# Fitting an antibody to a NifU domain

An aspartate at the end of a helix marks this site on the target, a NIF system FeS cluster assembly NifU C-terminal domain-containing protein. Beside it lie a largely hydrophobic surface formed by two helices and a loop bearing two cysteines.

Target sequence: MKERVEAALDKIKPALQADGGDVTLVDVKDGVVEVKLVGACAGCPMSRLTLKNGIERVLKEEIPEIKEVREVR

The starting binder is an antibody Fv: VH: EVQLVESGGGLVKPGGSLKLSCAASGFDLSDYRMSWVRQTPEKRLELVAHIKAFLSRKYYPDTVKGRFTISRDNAKNTLYLQMSSLKSEDTAMYYCTRLPVRGDPKDYWGQGTTLTVSS VL: DIVMTQSHKFMSTSVGDRVSITCKASQDVGDNLAWYQQRPGQSPKLLIYSASSRYTGVPDRFTGSGSGTDFTFTISSVQAEDLAVYYCQQYFNSPVTFGGGTKLEIK

In silico complex, binder last:
């Protein structure tokens, strides 16, 4: 699963980088994907939540086995 | 050569509607965060909408939320601002912009198009 | 919203002078601060990003400094073509917000 998640994240990184951010994979355990979010709205909690939820939606569409995506700091 | 050319400005009565267009060349609009920034007669600059590269996520400040809609047509490489329920306070020069982000310090501005909201 | 304050709306100077324009943010924005120049009849142009980095092609006389809440834009030797309004802008949080602008007048 980790390799599939990495490949899926690689597809969305260009768009995140164009928005001034980025995502890195931290770990995949029991269908939970842990990511680190980097970028322009680091001090804006609502923007971070909206971004995390968007990433989760995209990953679940490609990898239905994913239970959730969690941000780690 | 990157160019942004705004059009569609004009005179509108309060409560009216108007759609602005921005034709882009030299890059694909869908690859970047794009913004509409207005300049009031008092020369204040304020963001009124942006649309992000990731998932076309949109943002509006409270002053225009529910009244303005940003969109783009990737086939025409054109950015839009649909404005409704216009107020005299919306009178401004409207710029189509690509503003700096972390890791991409480039900016591009059109020449602007003027909206006047007057009785 | 983060309020950006430029305390001087107008500044008068002469060719060859050093001038500094200040900008204060209502909260810590780190170095996510840009400076724009708008000459009469033109669109704004980016001069400085990341508080102190000059954009490509910007002359050395333009510098920026500061971080957090207090920022300064300096022209070391003013030229006639520097007649413009100068704006600071934060891109730390959405929405991005601009200072009220400082018009530099050349005597």

All structures and binding effects described here are inferred by computation, not observed in experiments. Binder residues carry H: for the heavy chain or L: for the light chain, and target residues have no prefix. Numbering is sequential along each chain and follows no antibody scheme.

At the start, CDR-H2 lies against Asp19 and the two helices, while CDR-H3 reaches Asp19, Gly20 and Gly39. Each round makes substitutions in the template, the best design so far, and is judged against it.

## The helical face and the cysteine loop

Round 1 makes H:A53G in CDR-H2, where the alanine rests against Ala15 and forms a backbone hydrogen bond to Asp19. The variant ranks far lower, and the template stays. No reliable bound structure emerges, but glycine plausibly costs both a methyl contact and some of the loop's rigidity.

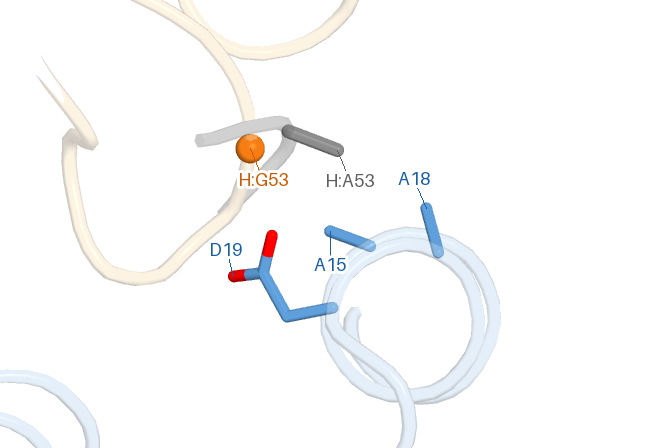
H:A53G near Ala15, Ala18 and Asp19, with the old side chain gray, the new one orange and target residues blue. These views use one predicted model apiece and draw its polar contacts as dashes; the text follows the consensus of the predictions, so the two can differ.

Round 2 introduces L:S94D in CDR-L3, replacing a serine that grazes Cys41. The modelled interaction gets stronger, and this design becomes the template. The aspartate only brushes Ala40, while H:Arg102 gains a hydrogen bond to the backbone of Gly39, so the benefit may be indirect.

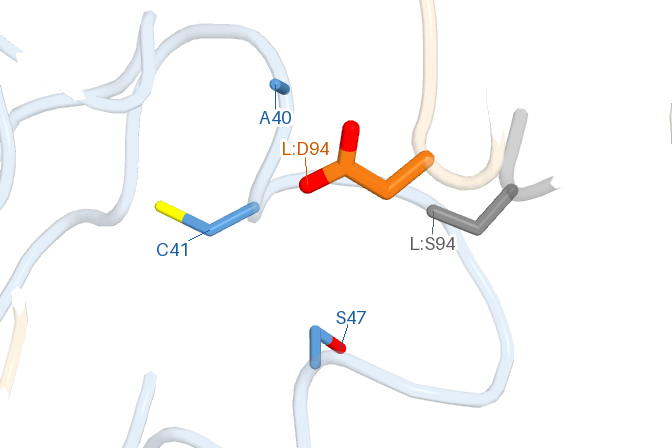
L:S94D with target Ala40, Cys41 and Ser47.

Round 3 combines H:F54L + L:D94H. H:Phe54 lies among Ile12, Ala15, Leu16, Thr50, Gly54 and Ile55, with its backbone hydrogen-bonded to Asp19; L:Asp94 skims Ala40. The result is a much poorer predicted binder and is set aside. Its placement is uncertain, and this round cannot separate the loss of the ring from the loss of the charge.

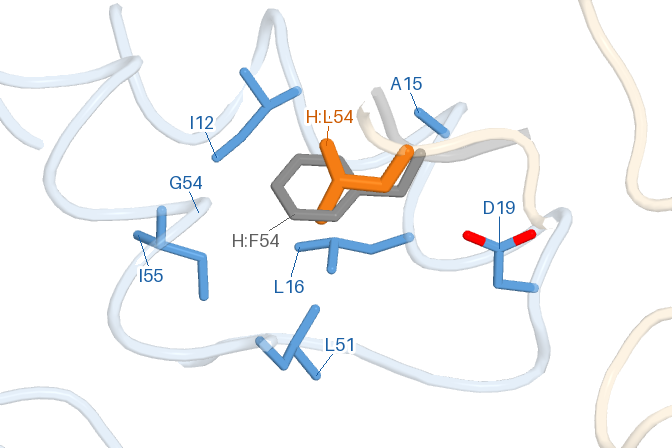
H:F54L among target residues including Ile12, Leu16 and Ile55.

In round 4, H:L55G removes a CDR-H2 side chain that covers Gly54 and Val58. The substitution is predicted to be very harmful and is dropped. With no dependable model of the complex, the likely explanation is lost hydrophobic contact together with a looser backbone.

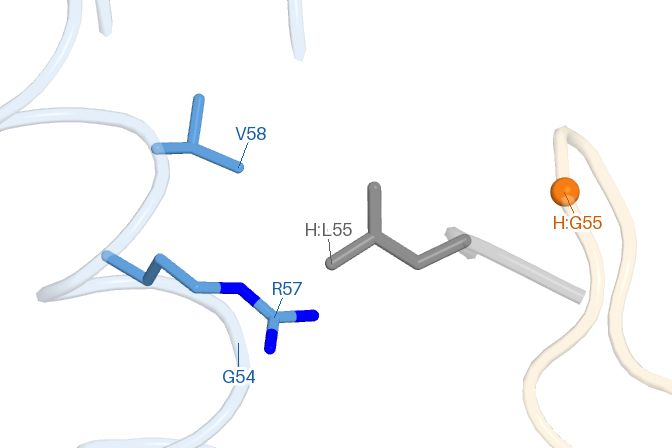
H:L55G laid onto the template's pose, beside Gly54, Arg57 and Val58 of the target.

Round 5 tests H:K52R + H:F54E. The lysine lies against Asp19, and the phenylalanine spans both helices. This pair ranks far below the template and is discarded. The new contacts cannot be assigned, although burying a carboxylate among nonpolar side chains should be costly. The arginine's own effect is unknown.

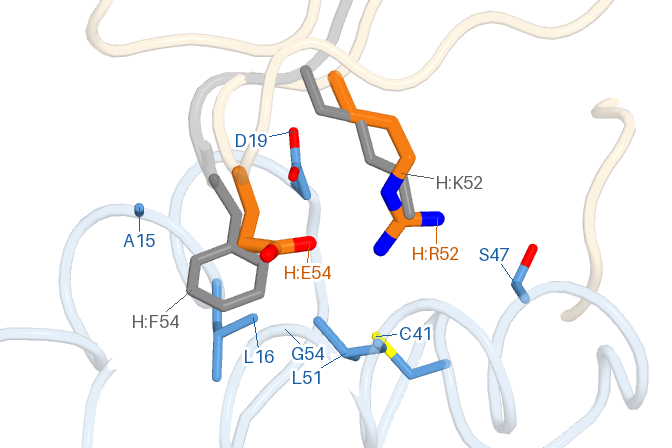
H:K52R + H:F54E with target residues including Leu16, Asp19 and Leu51.

## Around Asp19 and across the helices

Round 6 makes H:R33K + H:V101K. H:Arg33 of CDR-H1 just reaches Asp19, and H:Val101 of CDR-H3 sits against Asp19 and Gly20. The modelled interaction gets much weaker, so neither substitution is kept. H:Lys33 still grazes Asp19, while H:Lys101 contacts Ala18, Asp19 and Gly20 and hydrogen-bonds to the backbones of Gln17 and Ala18. H:Arg102, however, loses its contact with Gly20. Perhaps the new bonds fail to repay the cost of stripping water from a lysine; the contacts alone do not explain so large a fall.

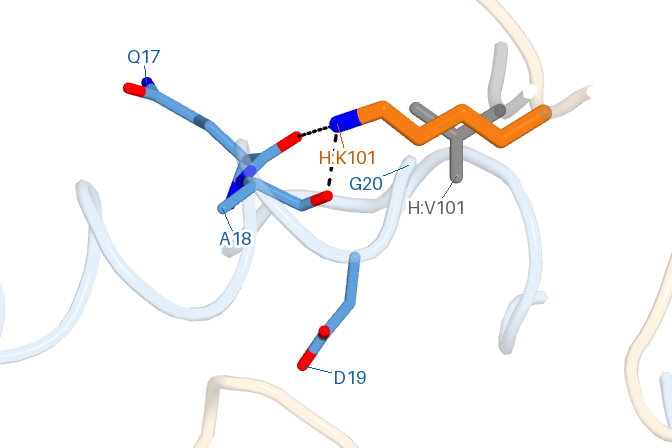
H:V101K beside Gln17, Ala18, Asp19 and Gly20.

Round 7 pairs H:L55W + L:D94K, replacing the leucine over Gly54 and Val58 and the aspartate near Ala40. The design ranks much lower and is not retained. It has no trustworthy binding geometry. Tryptophan may be too bulky, the charge reversal may undo the earlier gain, or both may contribute.

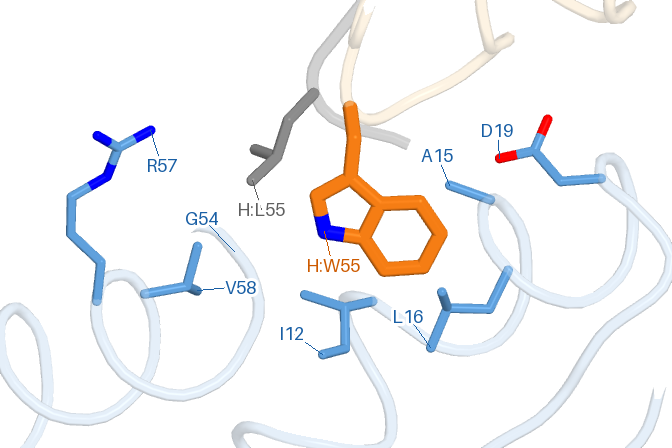
H:L55W laid onto the template's pose, with target residues including Ala15, Gly54 and Val58.

Round 8 brings H:R33L + H:R102P. H:Arg33 has only a glancing contact with Asp19, whereas H:Arg102 meets Gly20, Gly39 and Ala40 and hydrogen-bonds to the Gly39 backbone. The pair is predicted to be helpful and enters the template. The leucine lightly touches Ala18 and Asp19, and the proline keeps only Gly20. Meanwhile H:Phe54 trades Thr50 for Leu51 and Val58. Proline may stiffen CDR-H3, and the phenyl ring may sit better among these more hydrophobic neighbours, but neither substitution can be credited alone.

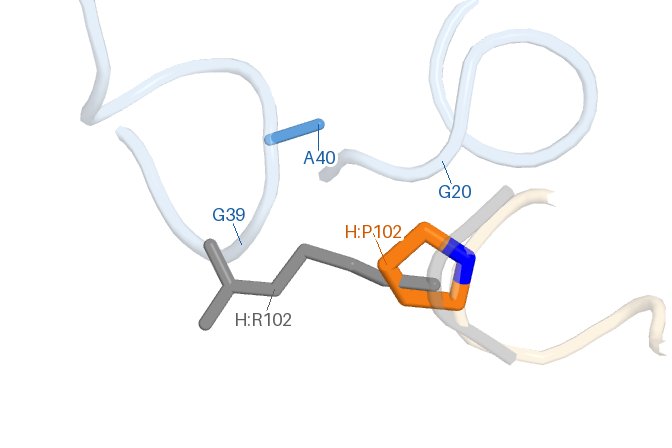
H:R102P with Gly20, Gly39 and Ala40.

Round 9 tries H:L33S + H:F54L, changing the leucine at the edge of Ala18 and Asp19 and the ring between the helices. This is a far poorer predicted binder, and the template stands. The complex cannot be modelled with confidence; both substitutions shrink a nonpolar side chain, and either could be responsible.

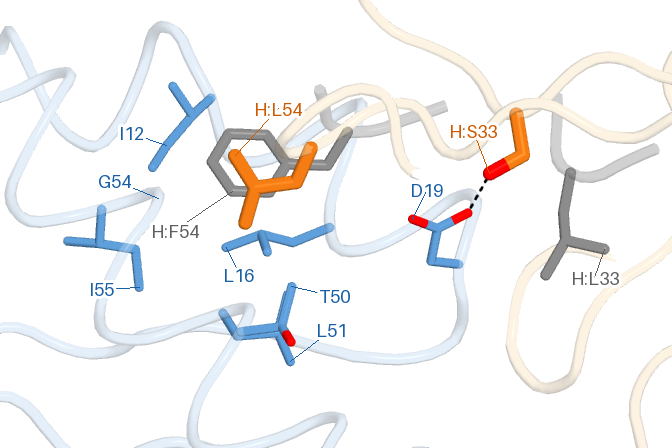
H:L33S + H:F54L with target residues including Leu16, Asp19 and Ile55.

Round 10 makes H:F54L alone. The ring it replaces touches Ile12, Ala15 and Leu16 on one helix and Leu51, Gly54, Ile55 and Val58 on the other. The modelled interaction becomes far weaker, and phenylalanine stays. Although no convincing complex results, this substitution is now isolated, and it could suffice to explain rounds 3 and 9. Hydrophobicity alone seems inadequate: leucine probably lacks the reach and flat face needed to bridge the helices.

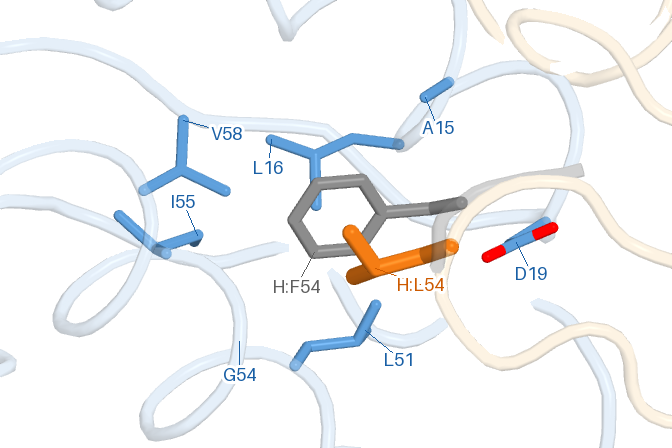
H:F54L with target residues including Ala15, Leu51 and Val58.

Round 11 introduces H:D31K + H:A53V. The CDR-H1 aspartate skims Ala18, and the alanine meets Ala15 while its backbone bonds to Asp19. The design ranks higher and becomes the template. H:Lys31 remains marginal, whereas H:Val53 keeps the alanine's contacts and adds Ala18. Fuller packing would fit the result with glycine in round 1, though the charge reversal may also contribute.

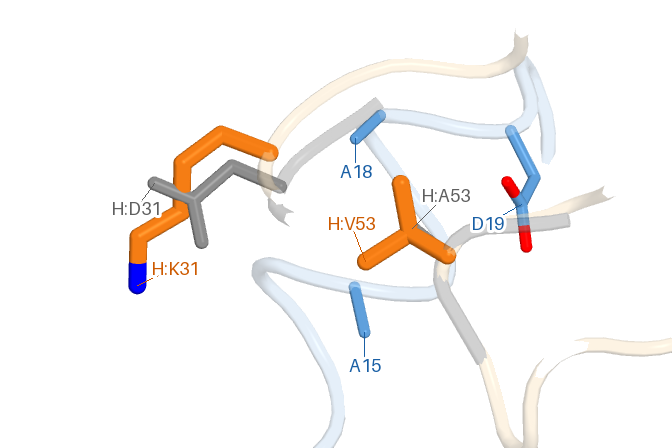
H:D31K + H:A53V beside Ala15, Ala18 and Asp19.

## The rim of the interface

Round 12 makes H:K106M + L:D31N, in CDR-H3 and CDR-L1. Neither original residue has a lasting contact with the target. The pair is predicted to be harmful and is left behind. The replacements make no steady contact either, so the interface offers no direct explanation.

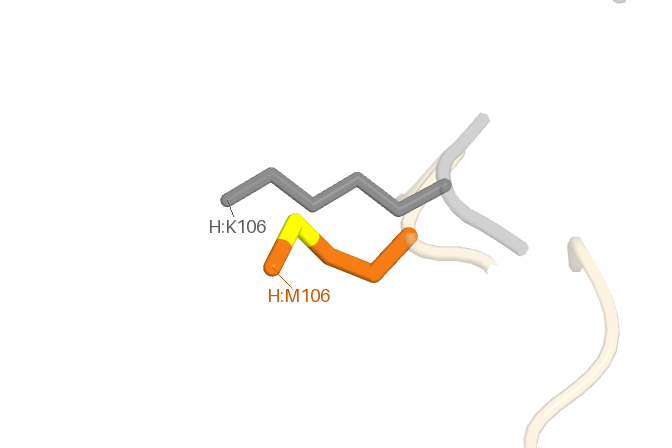
H:K106M, with no target residue close enough to draw.

Round 13 tests H:R57I in CDR-H2. This arginine, which lies against Leu51 in the starting design, now forms a salt bridge with Asp19. The modelled interaction gets weaker, so arginine is retained. Isoleucine finds no stable partner, H:Leu33 settles against Asp19, and H:Phe54 exchanges Leu51 and Val58 for Thr50. The lost charge pair and the altered seating of the ring may both matter.

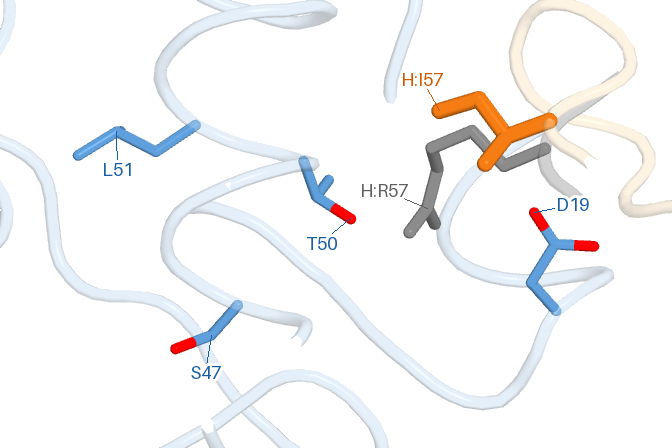
H:R57I with Asp19, Ser47, Thr50 and Leu51.

In round 14, L:N93T replaces a CDR-L3 asparagine that rests on Cys44. The variant ranks lower and is dropped. Threonine only brushes Ala40, Cys41 and Cys44. The H:Arg57 salt bridge disappears, and H:Phe54 again leaves Leu51 and Val58 for Thr50, suggesting that a branched side chain here shifts the fit across the interface.

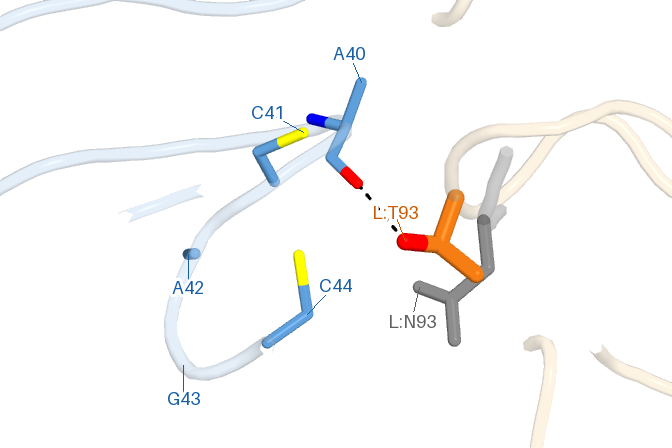
L:N93T beside the target loop from Ala40 to Cys44.

Round 15 makes L:P95R at a CDR-L3 proline with no persistent target contact. The substitution is predicted to be harmless but brings no clear gain, and the template is unchanged. The new arginine reaches Cys44, while H:Arg57 loses its salt bridge to Asp19. These effects may cancel, or the bridge may matter less than round 13 suggests.

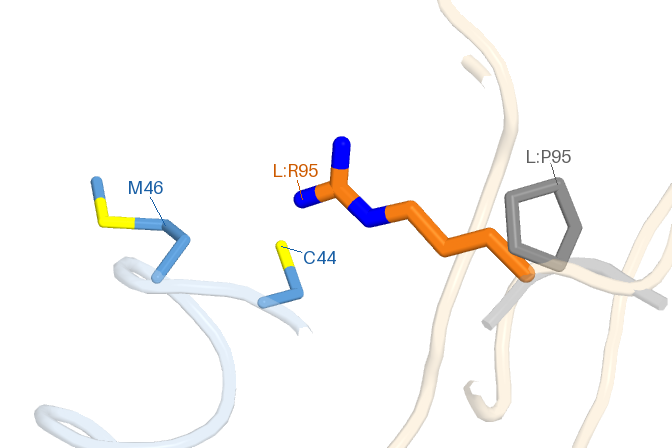
L:P95R with Cys44 and Met46.

Round 16 combines H:D104N + L:N32R, at CDR-H3 and CDR-L1 positions that do not steadily engage the target. The design ranks about level with the template and is not adopted. H:Asn104 stays out of steady contact and L:Arg32 merely grazes Gly39, probably too little to matter.

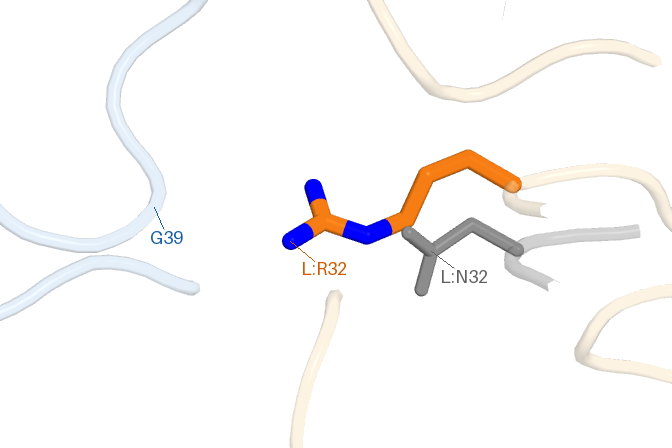
L:N32R near Gly39.

## The interface as a whole

The best design is the template from round 11, carrying H:D31K + H:R33L + H:A53V + H:R102P + L:S94D. It is a far better predicted binder than the starting antibody, and its interface is modelled with confidence.

Its sequence: VH: EVQLVESGGGLVKPGGSLKLSCAASGFDLSKYLMSWVRQTPEKRLELVAHIKVFLSRKYYPDTVKGRFTISRDNAKNTLYLQMSSLKSEDTAMYYCTRLPVPGDPKDYWGQGTTLTVSS VL: DIVMTQSHKFMSTSVGDRVSITCKASQDVGDNLAWYQQRPGQSPKLLIYSASSRYTGVPDRFTGSGSGTDFTFTISSVQAEDLAVYYCQQYFNDPVTFGGGTKLEIK

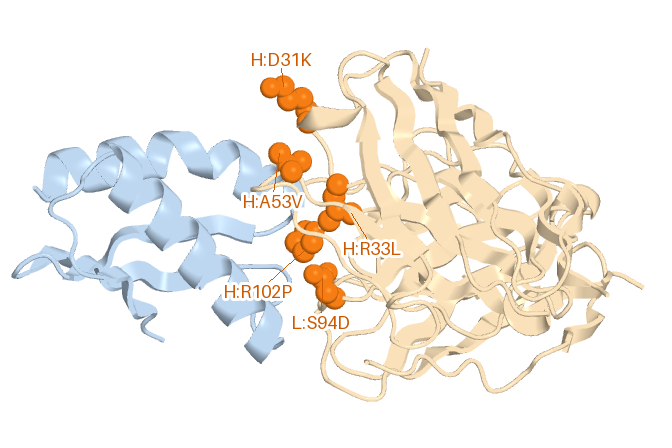
The final complex, with the target pale blue, the binder pale orange and side chains that differ from the start as orange spheres.

The predictions favor an interface carried by CDR-H2. H:Phe54 supplies an aromatic ring between the helices, flanked by a compact nonpolar side chain, H:Val53, over Ala15 and Ala18 and an aliphatic one, H:Leu55, over Gly54 and Val58. The same loop surrounds Asp19 with backbone hydrogen bonds and the positive side chains of H:Lys52 and H:Arg57.

Around this core, they favor nonpolar residues near Asp19 and Gly20: H:Val101, along with H:Leu33 and H:Pro102, whose benefit is shown only as a pair. H:Val53 likewise shares its credit with H:Lys31. At the cysteine loop, the preferred residues are polar, L:Asn93 and L:Asp94.

The predictions argue against glycine on either side of H:Phe54, leucine in place of its ring, isoleucine in place of H:Arg57 and threonine in place of L:Asn93. H:F54E, H:L55W and H:V101K also look unfavorable, although each appears only alongside another substitution. At the rim, the models suggest judging a new contact by whether it leaves the ring seated and Asp19 surrounded.